# Designing a minibinder for a cupin type-2 domain-containing protein from Pseudomonadota

Target sequence: MAESLSKSTASAGDAATDASPTKFSHVRPQDTAFVDQGLRDFFLYRDLGIAEATGGKLLVQLVKANQPPEQGTGWHRHEAQFHVVLMLKGWARFMYEDKETLVATGDCVHQRPGITHFLFDYSPDMEYLEIVGPADFGTVGVEGPCAVPAVTPWPADRDAA

Starting binder sequence: DEFANLSPEEKKEYLKEKKKEKLVKKVRKKKNKELKKLKKKIKANGNKYSEQEIQEKVQKVKDKVRAYAEKLGIEGPSKYIKFPIDNA

The two are predicted to dock like this:
């Protein structure tokens, strides 16, 4: 029933998103690159131009592993209306509330608004597509409900011999 | 070719959008510079900040970049500017 869903988006959080232009865009692999724009070293990011094209309605980016997991992301929640992760390569282990979820290649996760989560472990070849609305969503660090499991050592880490 | 085929109204909107794109690019450069400083600070602290402390620092950067954007007269451009949070 699409009618009820379309009605609710016009009034809340509406200032820039309702007035912002939405444009056609086409981003090819050669138009962008994975870059080190994270706050820490564990991921690389590739912007796909959608936040600009939609005037901030959606952030769409690729995220890939750069360095082995150490502390992980920490416990947090997002102030987003919707948040989708589609795993393209490898896997990641998340805590969603007090439950561990393995997100493997081909899996699609909808991280509902306000879900407390922690990305704590991932494969060396991990790469996922991330879609978030709005693009300027907030994040709040929080205390988690439980301990986080141990990480999986990467095969290239030979220092532990 | 694309520009030449536009109506007068479409040409005006195209040029307005190109000007806005240039100003947003300046705001992105400011954001990237500030985030690079923050990343260095986090790393120099040996990654001992809690996620809460990190997100408070990110919010301060967001506020600074939004103020810069407003100074340039591009109301609402912060919605085009993503801030990395290192989590899904």

Every structure and binding outcome described here is a computational prediction, not a measurement.

## The binder's loop and helices

What happens when binder glycine 76 changes to asparagine and lysine 79 to alanine? Gly76 has no steady target contact, and Lys79 only grazes target Gly55 and Gly56.

Result: Predicted binding is improved, and this variant becomes the incumbent. Asn76 hydrogen-bonds to the backbone of target Gly55, while Ala79 rests against that glycine and forms a backbone-to-backbone hydrogen bond with target Glu52. A small side chain may let the backbones approach, though either change could supply the gain.

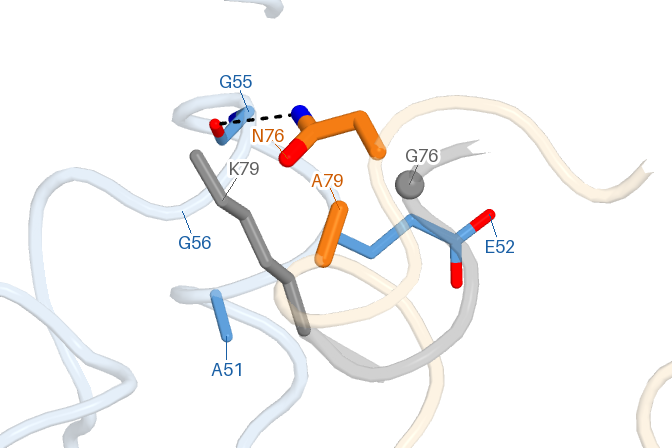
Lysine 79 to alanine and glycine 76 to asparagine near target Glu52 and Gly55, with old side chains gray (overlaid on the new pose), new ones orange and target residues blue. In every panel, a dashed line is a polar contact in that particular model; the text goes by what most predictions agree on, which may be fewer bonds.

How does the binder fare with glutamate 51 to methionine and isoleucine 85 to valine? Glu51 forms a salt bridge with target Arg40 and touches Gly141; Ile85 lies against target Gly38 and Leu39.

Result: The variant is predicted to bind worse. Met51 meets target His76 and Gly141 but cannot pair with a charge, and Val85 keeps only Leu39. Losing the salt bridge is a plausible cause.

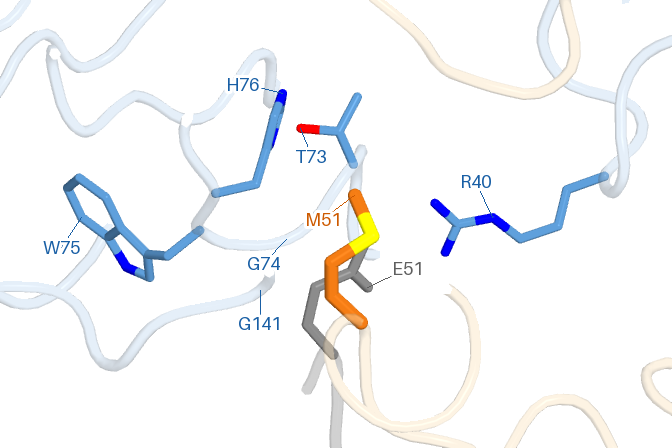
Glutamate 51 to methionine near target Arg40, His76 and Gly141.

What about binder glutamate 17 to aspartate with lysine 39 to phenylalanine? Glu17 makes no steady contact, whereas Lys39 pairs with target Asp36 and Asp41 and leans on Leu39.

Result: Predicted binding is sharply reduced. Asp17 finds no partner, and Phe39 sits against target Gly38 and Leu39 without the salt bridges. A bulky ring may suit this acidic patch poorly when no other binder residue pairs with Asp36.

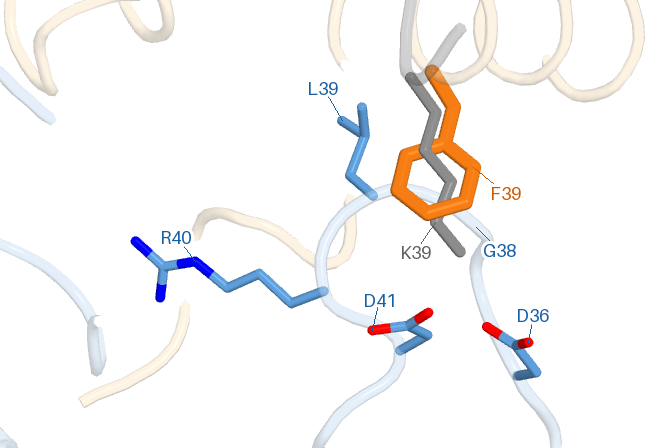
Lysine 39 to phenylalanine beside target Asp36, Leu39 and Asp41.

What follows from binder asparagine 32 to tyrosine, lysine 36 to arginine, arginine 66 to lysine and glutamate 70 to arginine? Of these, only Arg66 has a steady contact, a salt bridge to target Asp136.

Result: The combination is predicted to strengthen binding and becomes the incumbent, retaining Asn76 and Ala79. Tyr32 lies along target Asp36, Gln37 and Gly38, hydrogen-bonding to Asp36. Arg36 forms salt bridges with target Asp36 and Asp41, while binder Lys39 releases Asp36. Lys66 keeps its position's salt bridge, and Arg70 has no partner. Fuller coverage of the acidic loop probably helps, but no change is isolated.

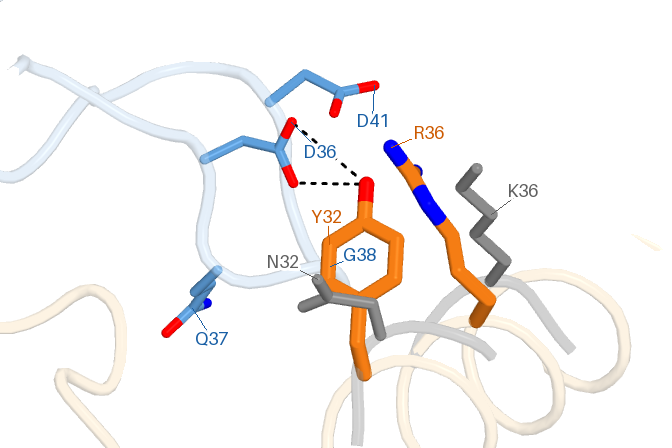
Asparagine 32 to tyrosine and lysine 36 to arginine along target Asp36, Gln37, Gly38 and Asp41.

## Around the target's acidic loop and strands

How do binder aspartate 1 to asparagine, arginine 36 to lysine, lysine 66 to arginine and proline 84 to alanine play out? Asp1 has no steady contact. Arg36 pairs with target Asp36 and Asp41, Lys66 pairs with Asp136, and Pro84 touches Tyr45.

Result: These changes are predicted to destabilize the complex. Asn1 and Lys36 lack steady partners, Arg66 keeps the salt bridge, and Ala84 meets target Phe137. Binder Tyr32 also loses its hold on target Asp36 and Gly38. Arginine's broad charged group may span the aspartates better than lysine can.

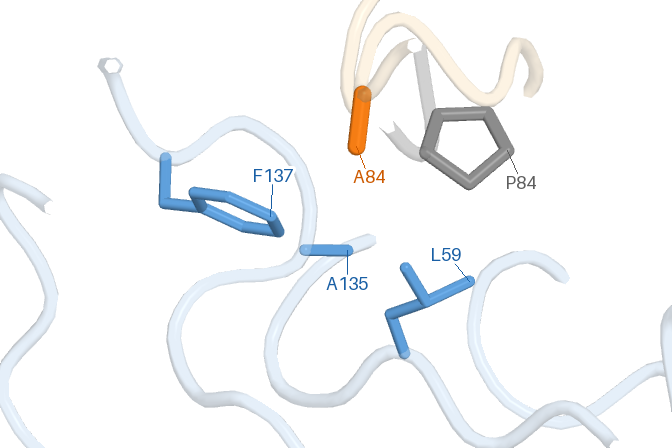
Proline 84 to alanine near target Leu59 and Phe137, with the old binder overlaid on the new pose.

What if binder tyrosine 32 changes to leucine, leucine 38 to lysine, aspartate 63 to glutamate and aspartate 86 to methionine? Tyr32 covers target Asp36 through Gly38, Leu38 touches target Leu39, Asp63 has no steady contact, and Asp86 pairs with target Arg40.

Result: The variant is predicted to bind much worse. Leu32 only brushes target Leu39, Lys38 and Glu63 have no partners, and Met86 meets target Arg40 without a complementary charge. The losses probably add up.

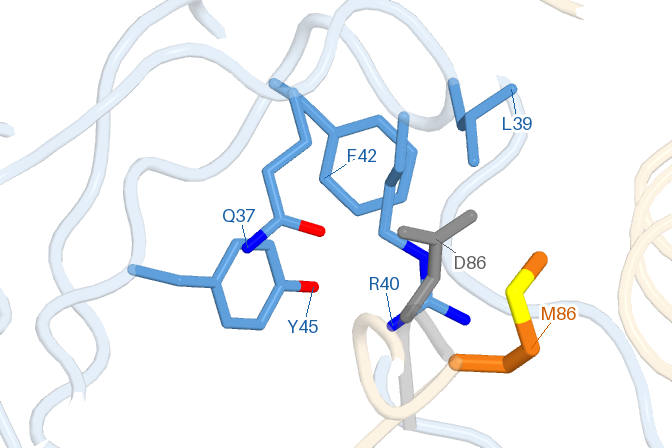
Aspartate 86 to methionine near target Leu39, Arg40 and Tyr45.

What is the effect of binder isoleucine 54 to threonine with proline 84 to arginine? Ile54 grazes target Arg40, and Pro84 rests on target Tyr45.

Result: Predicted binding is reduced. Thr54 stays peripheral, while Arg84 reaches target Leu59 and Phe137 and forms a salt bridge with Glu130. However, binder Tyr32 slips from target Asp36 and Gly38. Proline's rigidity may matter more than the added contacts.

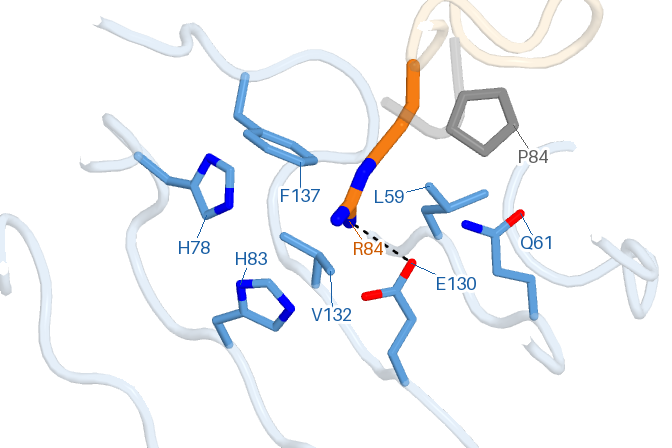
Proline 84 to arginine among target Leu59, Glu130 and Phe137.

Where do binder glutamine 55 to valine and aspartate 86 to isoleucine lead? Gln55 lies along target Thr139, Val140 and Gly141, and Asp86 pairs with target Arg40.

Result: The pair is predicted to weaken binding greatly. Val55 no longer reaches target Gly141, Ile86 makes only glancing contacts, and binder Ala88 loses its backbone hydrogen bond to target His117. Shorter reach at 55 and a greasy side chain beside target Arg40 could both contribute.

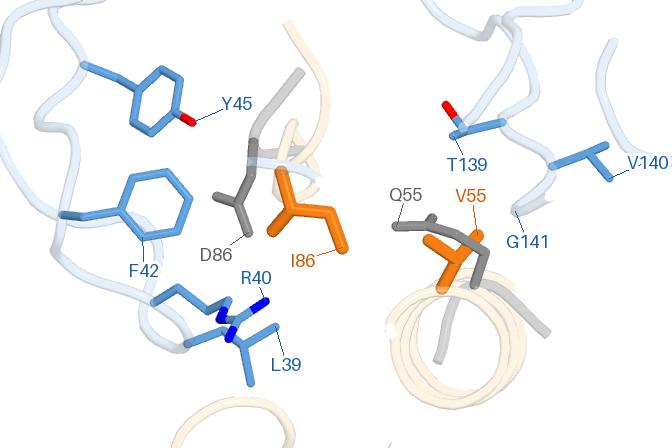
Aspartate 86 to isoleucine and glutamine 55 to valine near target Arg40 and Thr139 through Gly141.

## The binder's tail and helix faces

How does binder leucine 35 to asparagine combine with alanine 88 to threonine? Leu35 covers target Gly38 and Leu39. Ala88 nestles against target Phe94 and Tyr128, its backbone hydrogen-bonded to His117.

Result: This variant is predicted to bind worse. Thr88 adds hydrogen bonds to target His76, Tyr128 and Glu130, but Asn35 hardly reaches the target and binder Tyr32 loses contacts. Removing nonpolar cover from target Leu39 is the likelier cost.

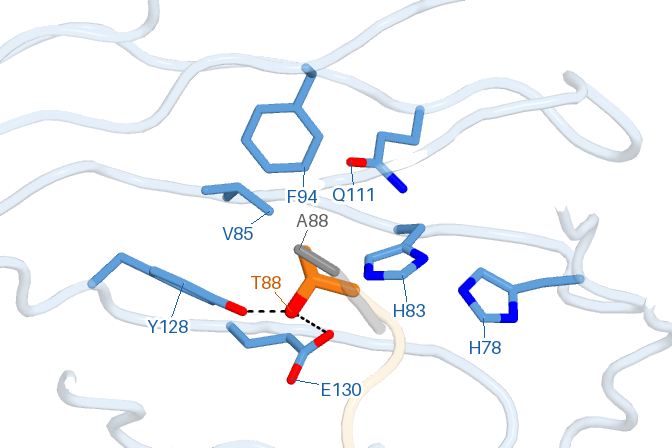
Alanine 88 to threonine among target Phe94, Tyr128 and Glu130.

And binder alanine 88 to threonine with lysine 39 to leucine? Ala88 contacts target Phe94, His117 and Tyr128, while Lys39 touches target Leu39 and pairs with Asp41.

Result: Predicted binding is essentially unchanged, so the incumbent stays. Thr88 hydrogen-bonds to target His76, His117 and Tyr128, and the binder's new leucine keeps contact with target Leu39. The lysine's charge may be dispensable with binder Arg36 present. Threonine appears tolerated, which points to Asn35 in the previous variant.

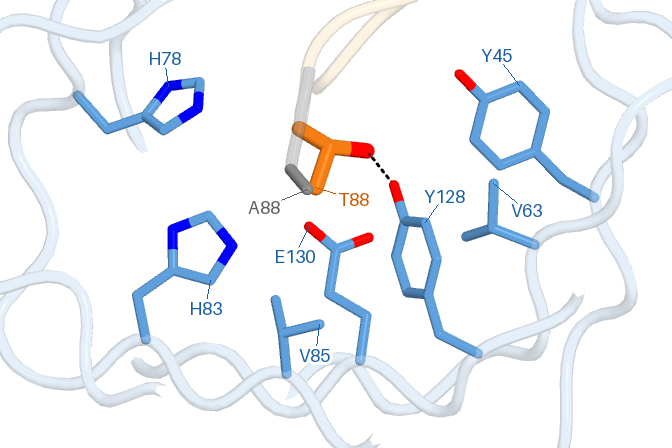
Alanine 88 to threonine near target His78, Tyr128 and Glu130.

What comes of binder isoleucine 54 to leucine, valine 58 to methionine, aspartate 86 to glutamate and asparagine 87 to glutamine? Ile54 and Val58 skim target Arg40 and Leu39, respectively. Asp86 pairs with target Arg40, and Asn87's backbone hydrogen-bonds to target His78.

Result: The set is predicted to destabilize the complex. Leu54 remains marginal, Met58 meets target Leu39, Glu86 keeps the salt bridge, and Gln87 hydrogen-bonds to target Thr73 and His76. These contacts do not explain the decline, although binder Tyr32 again loses its grip.

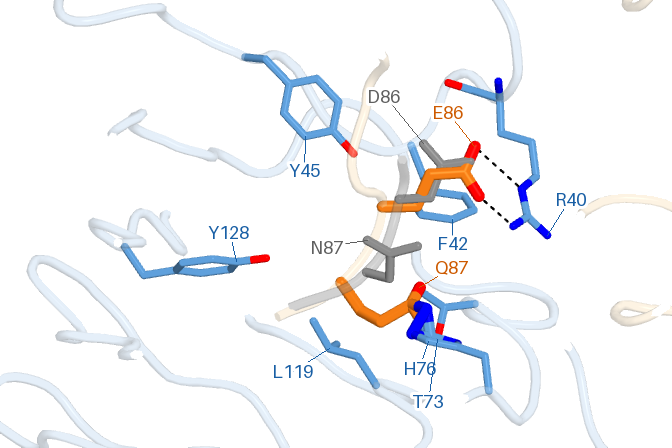
Asparagine 87 to glutamine and aspartate 86 to glutamate near target Arg40, Thr73 and His76.

What happens with binder glutamine 55 to alanine and asparagine 87 to glutamine? Gln55 spans target Thr139 through Gly141, and Asn87 bonds through its backbone to target His78.

Result: Predicted binding is greatly reduced. Gln87 keeps that bond and touches target Thr73, but Ala55 merely brushes Gly141, and binder Tyr32 loses contacts. As with valine, position 55 may be too short, though Gln87 could share the cost.

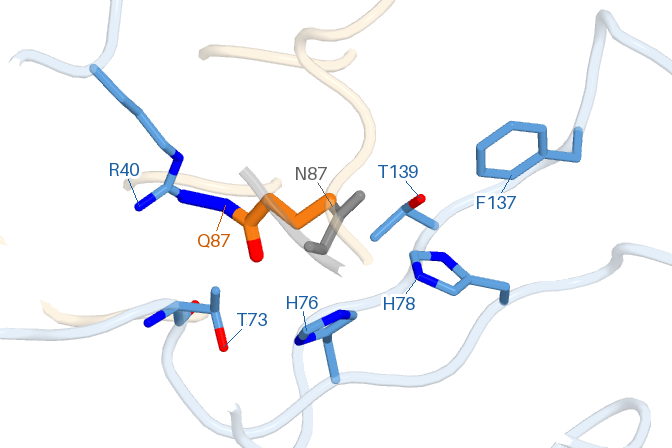
Asparagine 87 to glutamine near target Thr73, His76 and His78.

How does the binder respond to lysine 39 to leucine with aspartate 86 to glutamate? Lys39 contacts target Leu39 and Asp41, and Asp86 pairs with target Arg40.

Result: The variant is predicted to bind about as well as the incumbent, which is kept. The leucine still meets target Leu39, while Glu86 only grazes target Tyr45. The salt bridge at 86 therefore seems dispensable, and the trouble with methionine and isoleucine may lie in their nonpolar character or their accompanying changes.

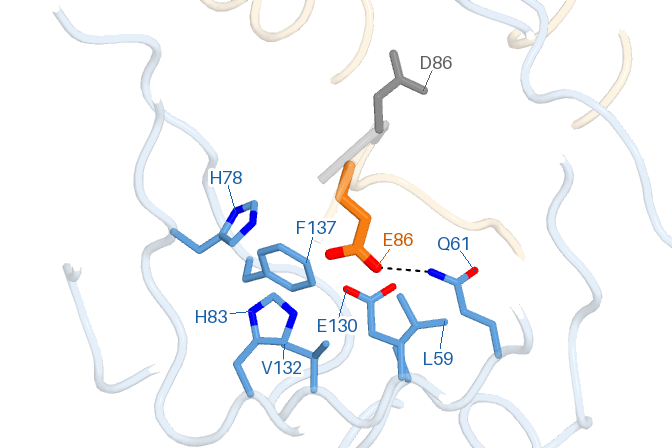
Aspartate 86 to glutamate, shown with target Gln61, His78 and Glu130.

## Around target Arg40 and Asp136

What do binder glutamate 51 to asparagine and lysine 66 to histidine do? Glu51 pairs with target Arg40 and touches Gly74 and Gly141; Lys66 pairs with target Asp136.

Result: They are predicted to weaken binding severely. The binder shifts, Asn51 hydrogen-bonds to target Gln71 and Gly72, and His66 scarcely reaches Asp136, which pairs with binder Arg70 instead. The original charges probably help hold the helix in register.

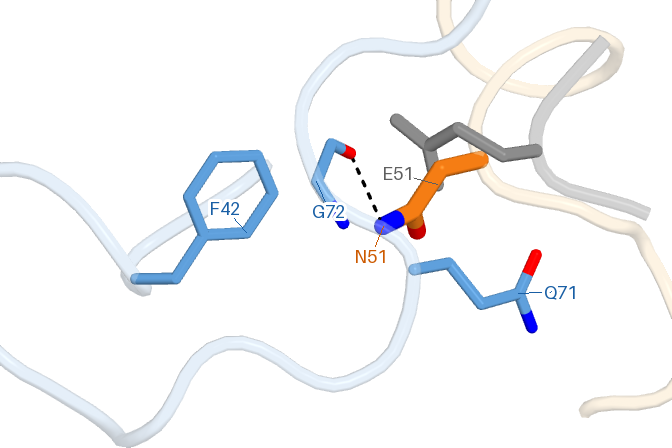
Glutamate 51 to asparagine near target Gln71 and Gly72, with the old binder overlaid on the new pose.

What about binder glutamine 59 to proline, lysine 62 to methionine, lysine 82 to glutamate and isoleucine 85 to valine? Gln59 has no steady contact. Lys62 pairs with target Asp136 and hydrogen-bonds to Phe137's backbone, Lys82 touches target Leu59, and Ile85 skims target Gln37 and Tyr45.

Result: The variant is predicted to bind far worse. Pro59 and Met62 have no partners, Val85 meets target Phe137, and Glu82 approaches the like-charged target Asp47. Lost polar contacts, repulsion and a proline within a helix could each contribute.

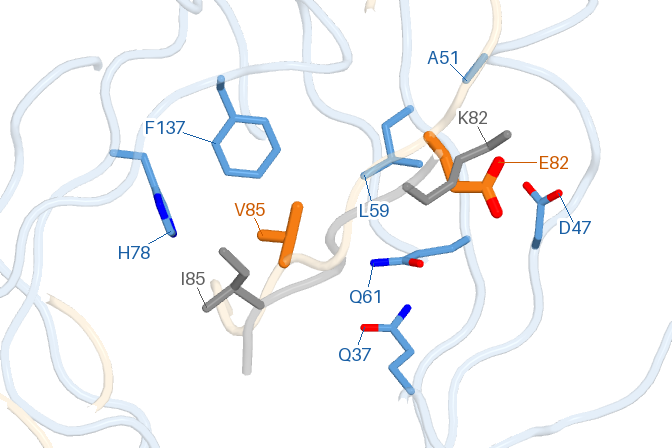
Lysine 82 to glutamate and isoleucine 85 to valine near target Asp47, Leu59 and Phe137.

## The whole interface

The best design carries Tyr32, Arg36, Lys66, Arg70, Asn76 and Ala79. It is predicted to bind far better than the starting binder, with a confidently modelled interface.

Its sequence: DEFANLSPEEKKEYLKEKKKEKLVKKVRKKKYKELRKLKKKIKANGNKYSEQEIQEKVQKVKDKVKAYARKLGIENPSAYIKFPIDNA

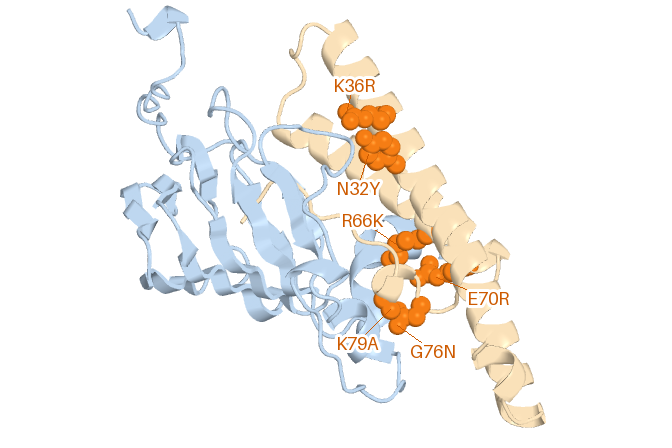
The whole complex, with the target pale blue, the binder pale orange and side chains that differ from the start as orange spheres.

Although no change was tested alone, the predictions favor binder Tyr32 and Arg36 along the target's acidic loop, with nonpolar Leu35 and Leu38 over target Leu39. On the second helix, they favor glutamate at 51 for target Arg40, glutamine's reach at 55, and positive side chains at 62 and 66 for target Asp136. In the binder's loop and tail, they favor Asn76 and a small residue at 79 beside target Gly55, proline at 84, an acidic residue at 86, and alanine or threonine at 88.

The predictions argue against phenylalanine at binder position 39, short side chains at 55, proline within the second helix, negative charge near target Asp47 and nonpolar residues at 86. They also disfavor gaining local contacts at the expense of binder Tyr32's hold on the acidic loop.